# Side-chain edits at the interface of a minibinder and MerR

The target is the mercuric resistance operon regulatory protein (MerR) of Pseudomonadota, and the binder is a helical minibinder of 68 residues.

Target sequence: MPGRQMRNLTIGKAAQEAGVGVETIRFYERQGLIEQPAKGAGYRTYPPEVVARIRFIRQAQRIGFSLREAQELLALRANPEADCADVRAQAQHKIAEVDEKISELLRVRAALEAVVASCPGHGGLSGCTILEALDEAPREPSTCRCDEPRKRNTP

Starting binder sequence: SSAAEDFAKSLGELIEKVALAGDKETIREAIEYVENEVRIFAEFDVDEAREMVRIGEKALEILRSLLR

Structure prediction before any mutation:
Amino acid sequence: MPGRQMRNLTIGKAAQEAGVGVETIRFYERQGLIEQPAKGAGYRTYPPEVVARIRFIRQAQRIGFSLREAQELLALRANPEADCADVRAQAQHKIAEVDEKISELLRVRAALEAVVASCPGHGGLSGCTILEALDEAPREPSTCRCDEPRKRNTP
Amino acid sequence: SSAAEDFAKSLGELIEKVALAGDKETIREAIEYVENEVRIFAEFDVDEAREMVRIGEKALEILRSLLR
């Protein structure tokens, strides 16, 4: 049964192909992520773009985009006046968020490396370089840092 | 019916099916499915999505208890 056009799907079939429930499709319609098709012969059929759109949203979430961000990207794509620069700006914002997380993890890594390199098994916590790195403490040479000269000779 | 009511019905049916099947792999797959759906709905700032999240979290409690 070819449907009235080429590859249109019932809502159940579209949900199955998109890997979501029918209730997810109806929710997406209410939120404007997908457009509800007109009724044809007494029921609605969904063009294959709907499946692709849902897959896009799910993949965007795996990369770290929120649904709101994915909706904004889809709205830009559907707007004939949209500019690729708008899509690029959204991606750049997400890259900046990812870069911030990477920077935080690098600070934790550096603090752990300092503990390992200067691990004498003692020393006051008031000058602990790992605690200072987690608080974004200064890298001043005179404070307790991984390159403190005296601590490297202590057990 | 609302999307939240349909979701609750769908999850109730899922729980019943999984409980009758009784094997832990099927339960883990159901948990993963519901977690993904809740994650999707949690990104929406509307009352109906919040209700769907609450429904999904209750279903997760039940499913996790079956896994134990």

The site is largely helical. Target Phe27, Tyr28, Leu33 and Leu67 offer hydrophobic surface, accompanied by polar Glu23, Thr24, Gln31 and Gln61, a loop from Gly19 to Gly21, and positively charged Arg26, Arg30, Arg58 and Arg62. At the start, binder Phe41, Phe44, Val46, Ala49 and Met52 gather around target Phe27, while the first helix rests Ala3 on target Arg30 and Phe7 on target Glu23.

All structures and changes in binding described here are computed, not measured. Each trial edits the running best and is compared with it.

## Trial 1: Phe7→Asn, Tyr33→Gln, Phe41→His and Glu43→Asp

Together, Phe7→Asn, Tyr33→Gln, Phe41→His and Glu43→Asp weaken the predicted interaction. Beforehand, binder Phe7 lies against target Glu23 and Phe41 against target Thr24 and Phe27, while the other two residues make only glancing contact. The variant cannot be placed reliably. Lost aromatic packing is a plausible cause, but no edit is isolated.

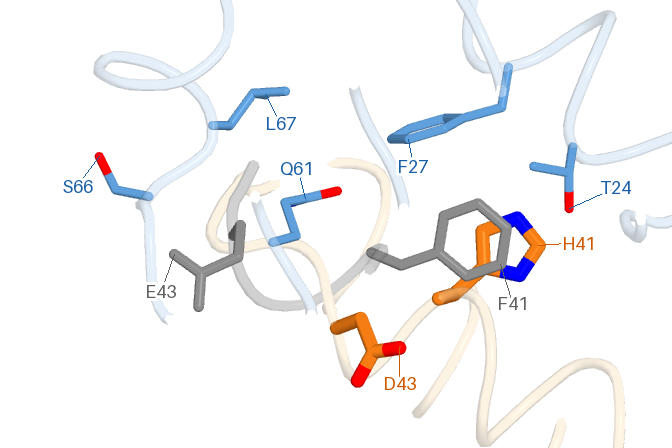
Phe41→His and Glu43→Asp, with old side chains in gray, new ones in orange, and target Thr24, Phe27, Gln61 and Leu67 in blue. Dashes in these pictures mark polar contacts in a single prediction; the text counts only contacts that most of the models share.

## Trial 2: Glu43→Met

Modelled with the target, the Glu43→Met variant appears to be a weaker binder. Binder Glu43, on the second helix, only brushes target Gln61, and the methionine variant has no dependable pose, so the contacts leave the decline unexplained.

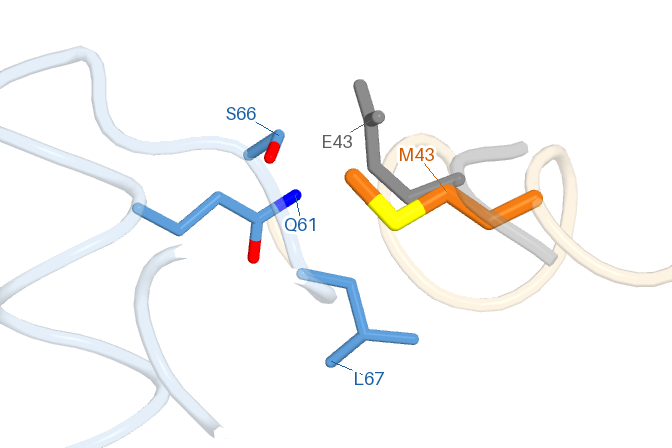
Glu43→Met beside target Gln61, Ser66 and Leu67.

## Trial 3: Glu37→Asp

With Glu37→Asp on the binder, predicted binding rises. This second-helix residue exchanges a hydrogen bond to target Thr24 for a salt bridge with target Arg58. The pose shifts, bringing binder Asp6, Glu32 and Tyr33 to target Glu23, Arg62 and Gly19, respectively. Since the charge is unchanged, the shorter side chain probably positions it better. Asp37 is carried forward.

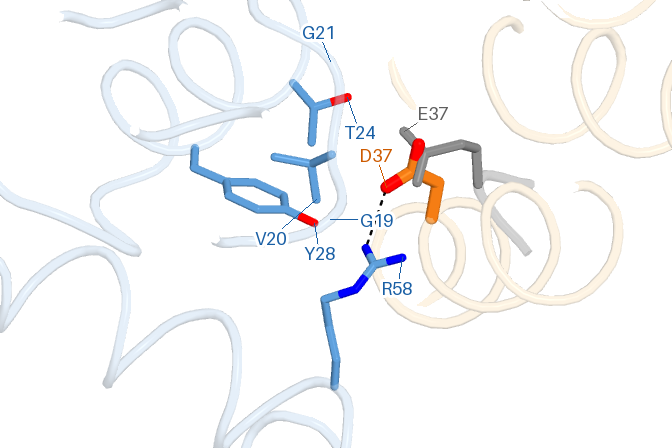
Glu37→Asp among target Thr24, Tyr28 and Arg58.

## Trial 4: Ala3→Leu and Asn36→Asp

After Ala3→Leu and Asn36→Asp, the predicted affinity is much higher. Both old residues scarcely reach the target in the running best. Binder Leu3 now lies against target Glu23, Arg26, Phe27 and Arg30, and binder Asp36 forms salt bridges with target Arg58 and Arg62, although the recent contacts of binder Asp6 and Glu32 lapse. Added packing and charge pairing may both contribute, and both edits are kept.

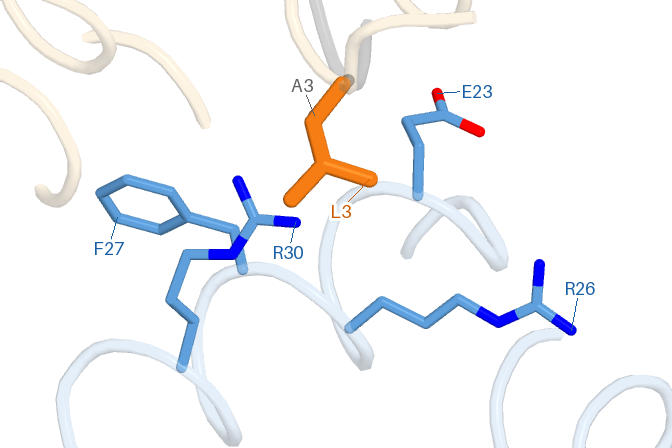
Ala3→Leu with target Glu23, Arg26, Phe27 and Arg30.

## Trial 5: Tyr33→Met, Phe41→Tyr, Glu43→Gly and Val46→Asp

The computed effect of Tyr33→Met, Phe41→Tyr, Glu43→Gly and Val46→Asp is strongly unfavorable for binding. Binder Met33 loses the tyrosine's hold on target Val20 and Gly21, and Gly43 gives up the hydrogen bonds that the glutamate by now makes to target Gln61 and the Leu67 backbone. The salt bridge from binder Asp37 also disappears. New hydrogen bonds from binder Tyr41 and Asp46 to target Thr24 and Gln31, respectively, apparently fail to compensate.

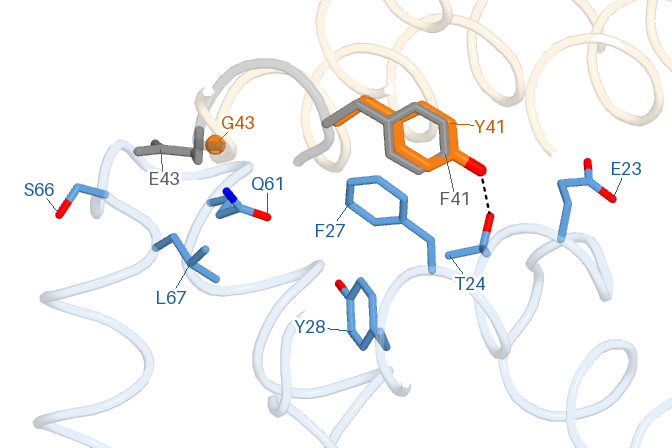
Phe41→Tyr and Glu43→Gly with target Thr24, Phe27, Gln61 and Leu67.

## Trial 6: Tyr33→Met, Ile40→Leu, Glu43→Gly and Val46→Glu

Taken together, Tyr33→Met, Ile40→Leu, Glu43→Gly and Val46→Glu leave the predicted interaction about the same, and the running best stands. Binder Gly43 makes no lasting contact, Met33 trades the target loop for a backbone hydrogen bond to target Arg58, and residue 40 moves from target Tyr28 and Arg58 to Phe27 and Tyr28. In the binder's loop, Glu46 replaces packing against target Phe27 with a salt bridge to target Arg30 and a hydrogen bond to Gln31. Gains may be offsetting losses.

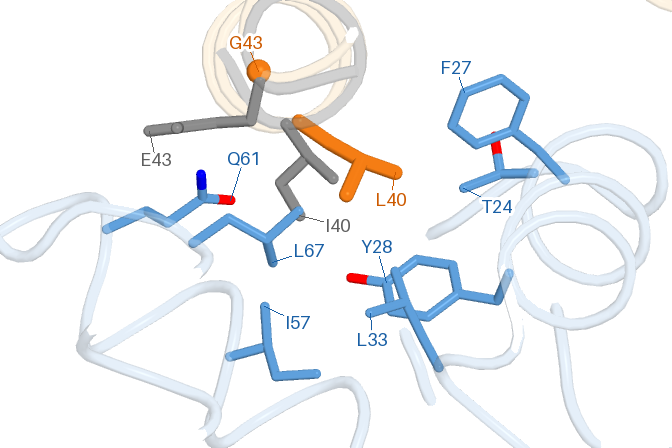
Ile40→Leu and Glu43→Gly with target Phe27, Tyr28, Gln61 and Leu67.

## Trial 7: Tyr33→Met and Phe41→Tyr

The variant with Tyr33→Met and Phe41→Tyr is modelled as a much weaker binder. Binder Tyr41 keeps the ring's packing and adds hydrogen bonding to target Thr24, but Met33 only grazes the target loop. Binder Asp37 parts from target Arg58, and binder Met52 from target Phe27. Because Met33 is tolerated in trial 6, suspicion falls on the added hydroxyl, though the other edits there may mask a cost.

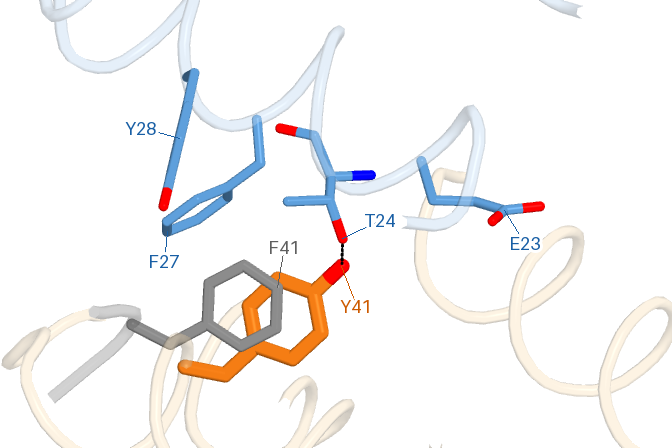
Phe41→Tyr beside target Glu23, Thr24, Phe27 and Tyr28.

## Trial 8: Phe41→Leu

Phe41→Leu on the binder sends predicted binding far below the running best. Leucine still meets target Phe27 but no longer covers Thr24, and binder Asp37 turns from target Arg58 toward Thr24 and Val20. The phenyl ring thus seems both to fill this part of the interface and to support the neighboring salt bridge.

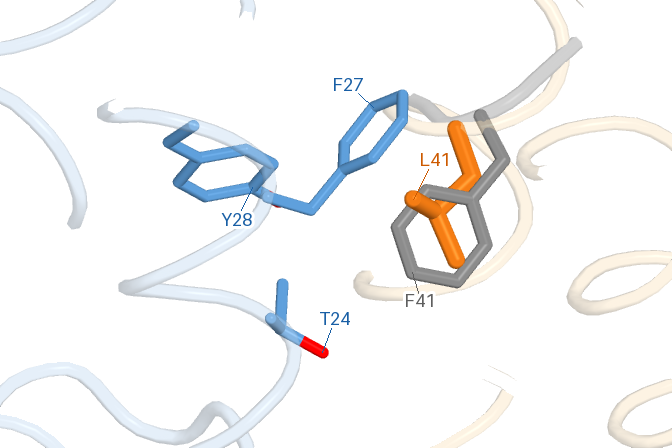
Phe41→Leu beside target Thr24, Phe27 and Tyr28.

## Trial 9: Asp37→Trp

After Asp37→Trp, the expected affinity is much lower, and no reliable pose emerges. Tryptophan removes the charge that pairs with target Arg58, and its bulk is probably hard to accommodate where a short acid fits.

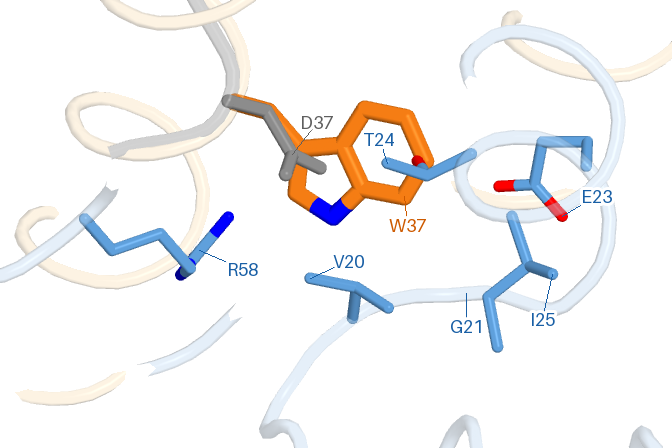
Asp37→Trp, laid onto the earlier design's pose, near target Val20, Thr24 and Arg58.

## Trial 10: Arg39→Ala

The predicted effect of Arg39→Ala is unfavorable. Binder Arg39, on the second helix, rests on target Gln61 close to the like charge of target Arg62. Alanine removes that apparent repulsion, retains the packing and adds a backbone hydrogen bond to target Gln61, so the contacts do not account for the result.

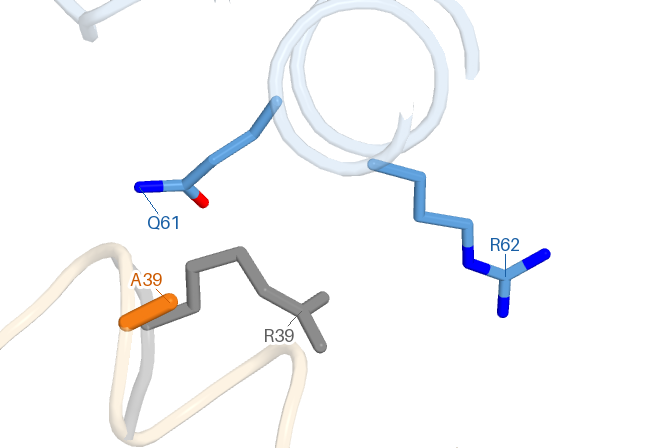
Arg39→Ala with target Gln61 and Arg62.

## Trial 11: Ser10→Tyr and Phe41→Tyr

The main point about Ser10→Tyr with Phe41→Tyr is that the pair weakens the computed interaction. Binder Tyr10 reaches target Gly21, whereas serine only skims target Glu23. Binder Tyr41 hydrogen-bonds to target Thr24 instead of packing against it, and binder Tyr33 loses its bond to the target Gly21 backbone. Tyr41 again accompanies a decline, although it is not tested alone.

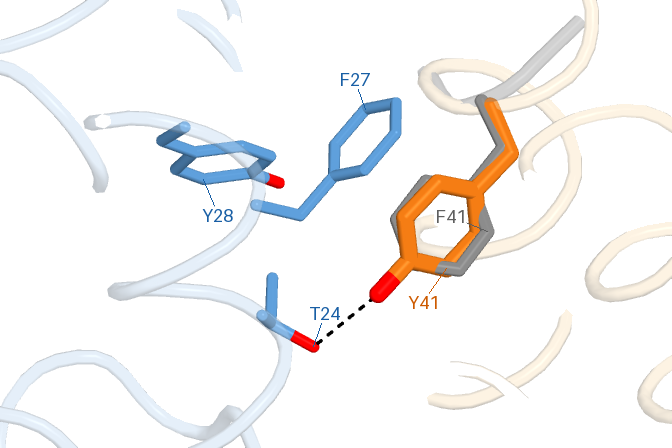
Phe41→Tyr with target Thr24, Phe27 and Tyr28.

## Trial 12: Phe7→Lys, Ser10→Tyr, Val46→Leu and Glu48→Trp

In the model, the variant carrying Phe7→Lys, Ser10→Tyr, Val46→Leu and Glu48→Trp appears to bind far more weakly. The edits remove a ring that lies on target Glu23, enlarge a residue touching target Phe27, and abolish the third helix's salt bridge from Glu48 to target Arg30. Any of these could matter, and the variant's placement is too uncertain to distinguish them.

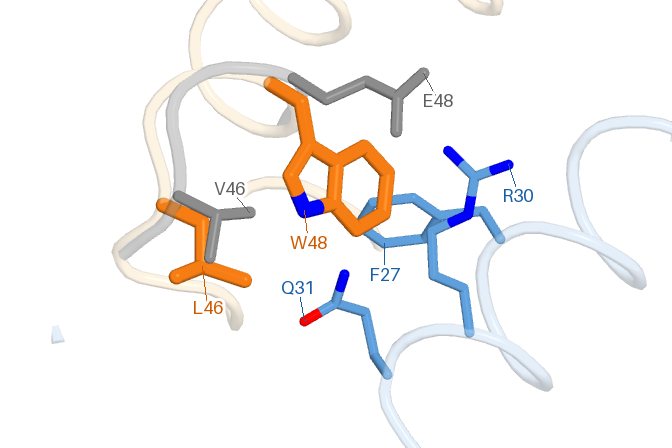
Glu48→Trp and Val46→Leu, laid onto the earlier design's pose, with target Phe27, Arg30 and Gln31.

## Trial 13: Asp36→Ala, Arg39→Glu, Glu43→Asn and Val46→Ala

With Asp36→Ala, Arg39→Glu, Glu43→Asn and Val46→Ala, predicted binding drops sharply. Binder Ala36 cannot pair with target Arg58 and Arg62, Asn43 loses the glutamate's hydrogen bonds, and Ala46 falls short of target Phe27. The pose shifts and binder Asp37 loses its salt bridge. Binder Glu39 does pair with target Arg62, but this seems a poor substitute.

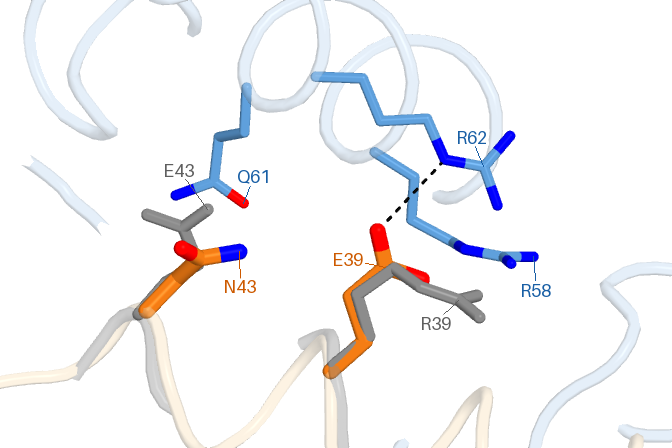
Glu43→Asn and Arg39→Glu, with the old binder laid onto the new pose, near target Arg58, Gln61 and Arg62.

## Trial 14: Asp36→Ile, Asp37→Gln, Ile40→Asp and Phe41→Leu

After Asp36→Ile, Asp37→Gln, Ile40→Asp and Phe41→Leu, the computed affinity is much lower. Both aspartates' salt bridges vanish, and in a shifted pose binder Asp40 takes over target Arg58, while binder Gln37 and Leu41 move to target Glu23. Leu41 is already costly alone, and relocating the negative charge to a hydrophobic position evidently does not rescue it.

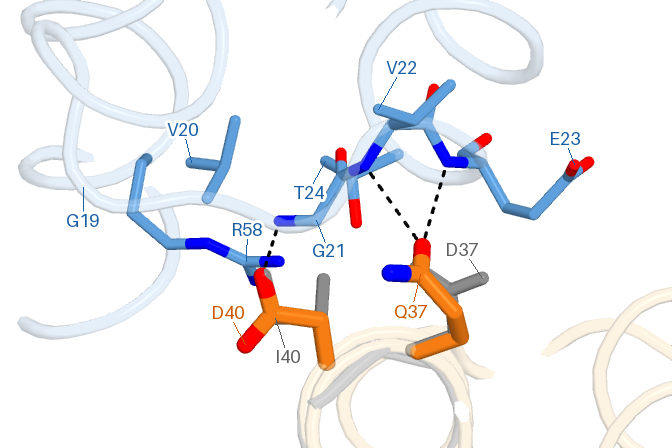
Ile40→Asp and Asp37→Gln, with the old binder laid onto the new pose, near target Val20, Gly21, Glu23 and Arg58.

## Trial 15: Ser10→Tyr, Lys24→Arg, Ile40→Leu and Val46→Glu

The predicted effect of Ser10→Tyr, Lys24→Arg, Ile40→Leu and Val46→Glu is favorable, and all four enter the running best. Binder Tyr10 extends well beyond the serine to cover target Val20, Gly21 and Glu23, as binder Tyr33 leaves that loop. Binder Leu40 keeps target Tyr28 and exchanges Arg58 for Leu67, a more hydrophobic partner. Binder Glu46 again trades target Phe27 for Arg30 and Gln31, while binder residue 24 has no persistent contact in either form. The credit cannot be assigned to any single edit.

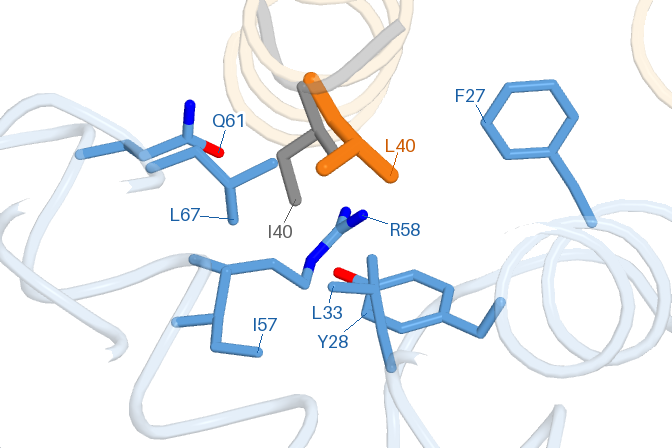
Ile40→Leu among target Phe27, Tyr28, Arg58 and Leu67.

## Trial 16: Asp37→Lys

What matters about Asp37→Lys is that it greatly weakens the predicted interaction. No trustworthy pose results, but replacing the acidic partner of target Arg58 with a long, positive side chain probably turns attraction into repulsion.

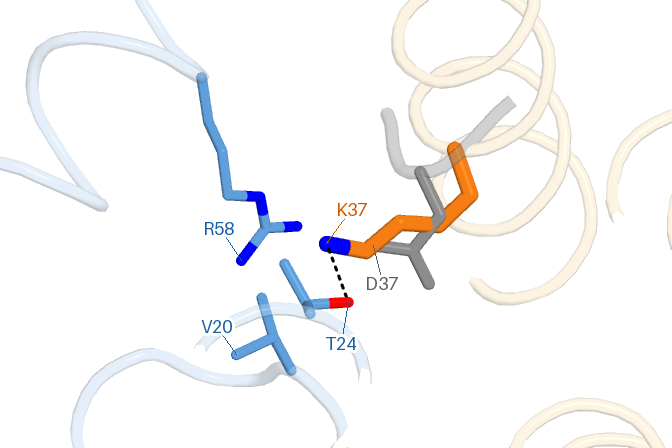
Asp37→Lys near target Val20, Thr24 and Arg58.

## Trial 17: Leu3→Arg and Leu40→Ser

The Leu3→Arg and Leu40→Ser variant is modelled as a far weaker binder, with no settled placement. In the running best, Leu3 lies on target Glu23, Arg26 and Phe27, and Leu40 on target Tyr28 and Leu67. Arginine may be repelled by target Arg26, and serine is probably too small and polar to replace leucine's packing.

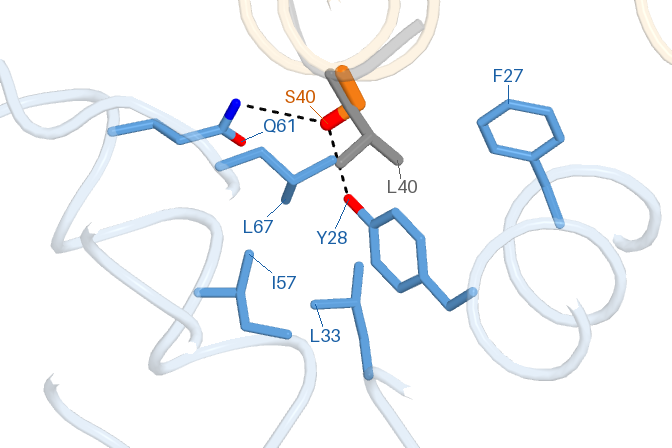
Leu40→Ser among target Phe27, Tyr28, Leu33 and Leu67.

## Trial 18: Asp37→Glu and Leu40→Asp

Asp37→Glu and Leu40→Asp take predicted binding far below the running best and leave the pose uncertain. The first reverses the helpful edit of trial 3, lengthening the partner of target Arg58. The second places a charge where leucine meets target Tyr28 and Leu67, and burying it there is likely to be costly.

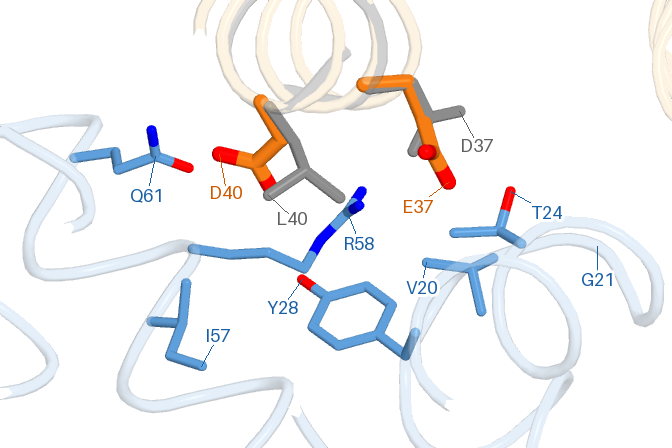
Leu40→Asp and Asp37→Glu, laid onto the earlier design's pose, with target Thr24, Tyr28 and Arg58.

## Trial 19: Leu3→Tyr and Tyr10→Lys

After Leu3→Tyr and Tyr10→Lys, the expected affinity is much lower. Binder Tyr3 retains target Arg26 and Phe27 but exchanges Glu23 for Arg30. Binder Lys10 gains a salt bridge to target Glu23 while abandoning Val20 and Gly21. That ion pair may be worth less than the ring's packing, although Tyr3 could also be responsible.

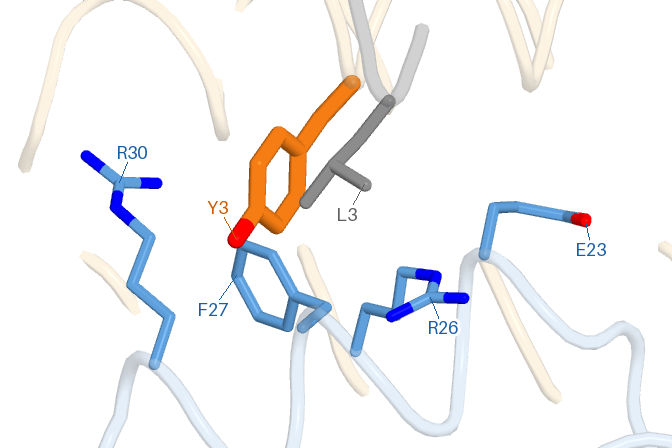
Leu3→Tyr with target Glu23, Arg26, Phe27 and Arg30.

## The final design and the target's preferences

The overall best is the design from trial 15, which carries Ala3→Leu, Ser10→Tyr, Lys24→Arg, Asn36→Asp, Glu37→Asp, Ile40→Leu and Val46→Glu. It is predicted to bind far better than the starting design, through a confidently modelled interface.

Final binder sequence: SSLAEDFAKYLGELIEKVALAGDRETIREAIEYVEDDVRLFAEFDEDEAREMVRIGEKALEILRSLLR

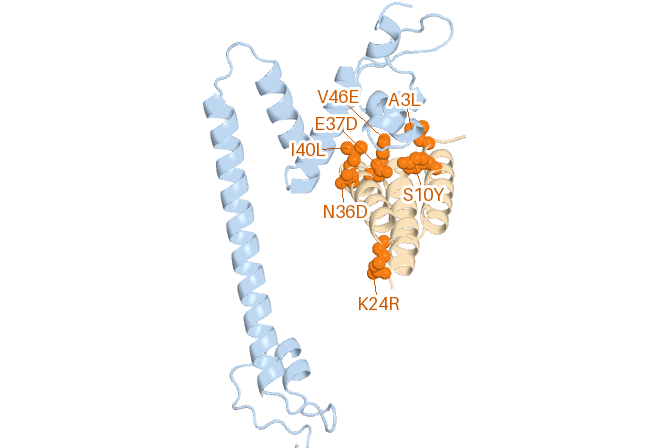
The final complex, with the target in pale blue, the binder in pale orange, and side chains that differ from the start as orange spheres.

The predictions favor a hydrophobic center, with binder Leu3, Phe41, Phe44, Ala49 and Met52 around target Phe27, and binder Leu40 against target Tyr28 and Leu67. Of these, Phe41 has the most direct support. Aromatic rings at binder positions 7 and 10 extend the packing over target Glu23 and the adjoining loop.

Around this center, they favor acids facing the target's arginines: binder Asp36 and Asp37 at target Arg58, with Asp36 also reaching Arg62, and binder Glu46 and Glu48 at target Arg30. Length matters as well as charge, since aspartate outperforms glutamate at position 37. Binder Glu43 and Arg39, both beside target Gln61, are worth keeping, as the lone substitution tried at each lowers predicted binding.

The predictions argue against a bulky or positive residue at binder position 37 and against leucine at 41. Less directly, from combined edits, they also disfavor tyrosine at 41, a small polar or acidic residue at 40, and new polar contacts that come at the expense of the central packing or the aspartate salt bridges to target Arg58.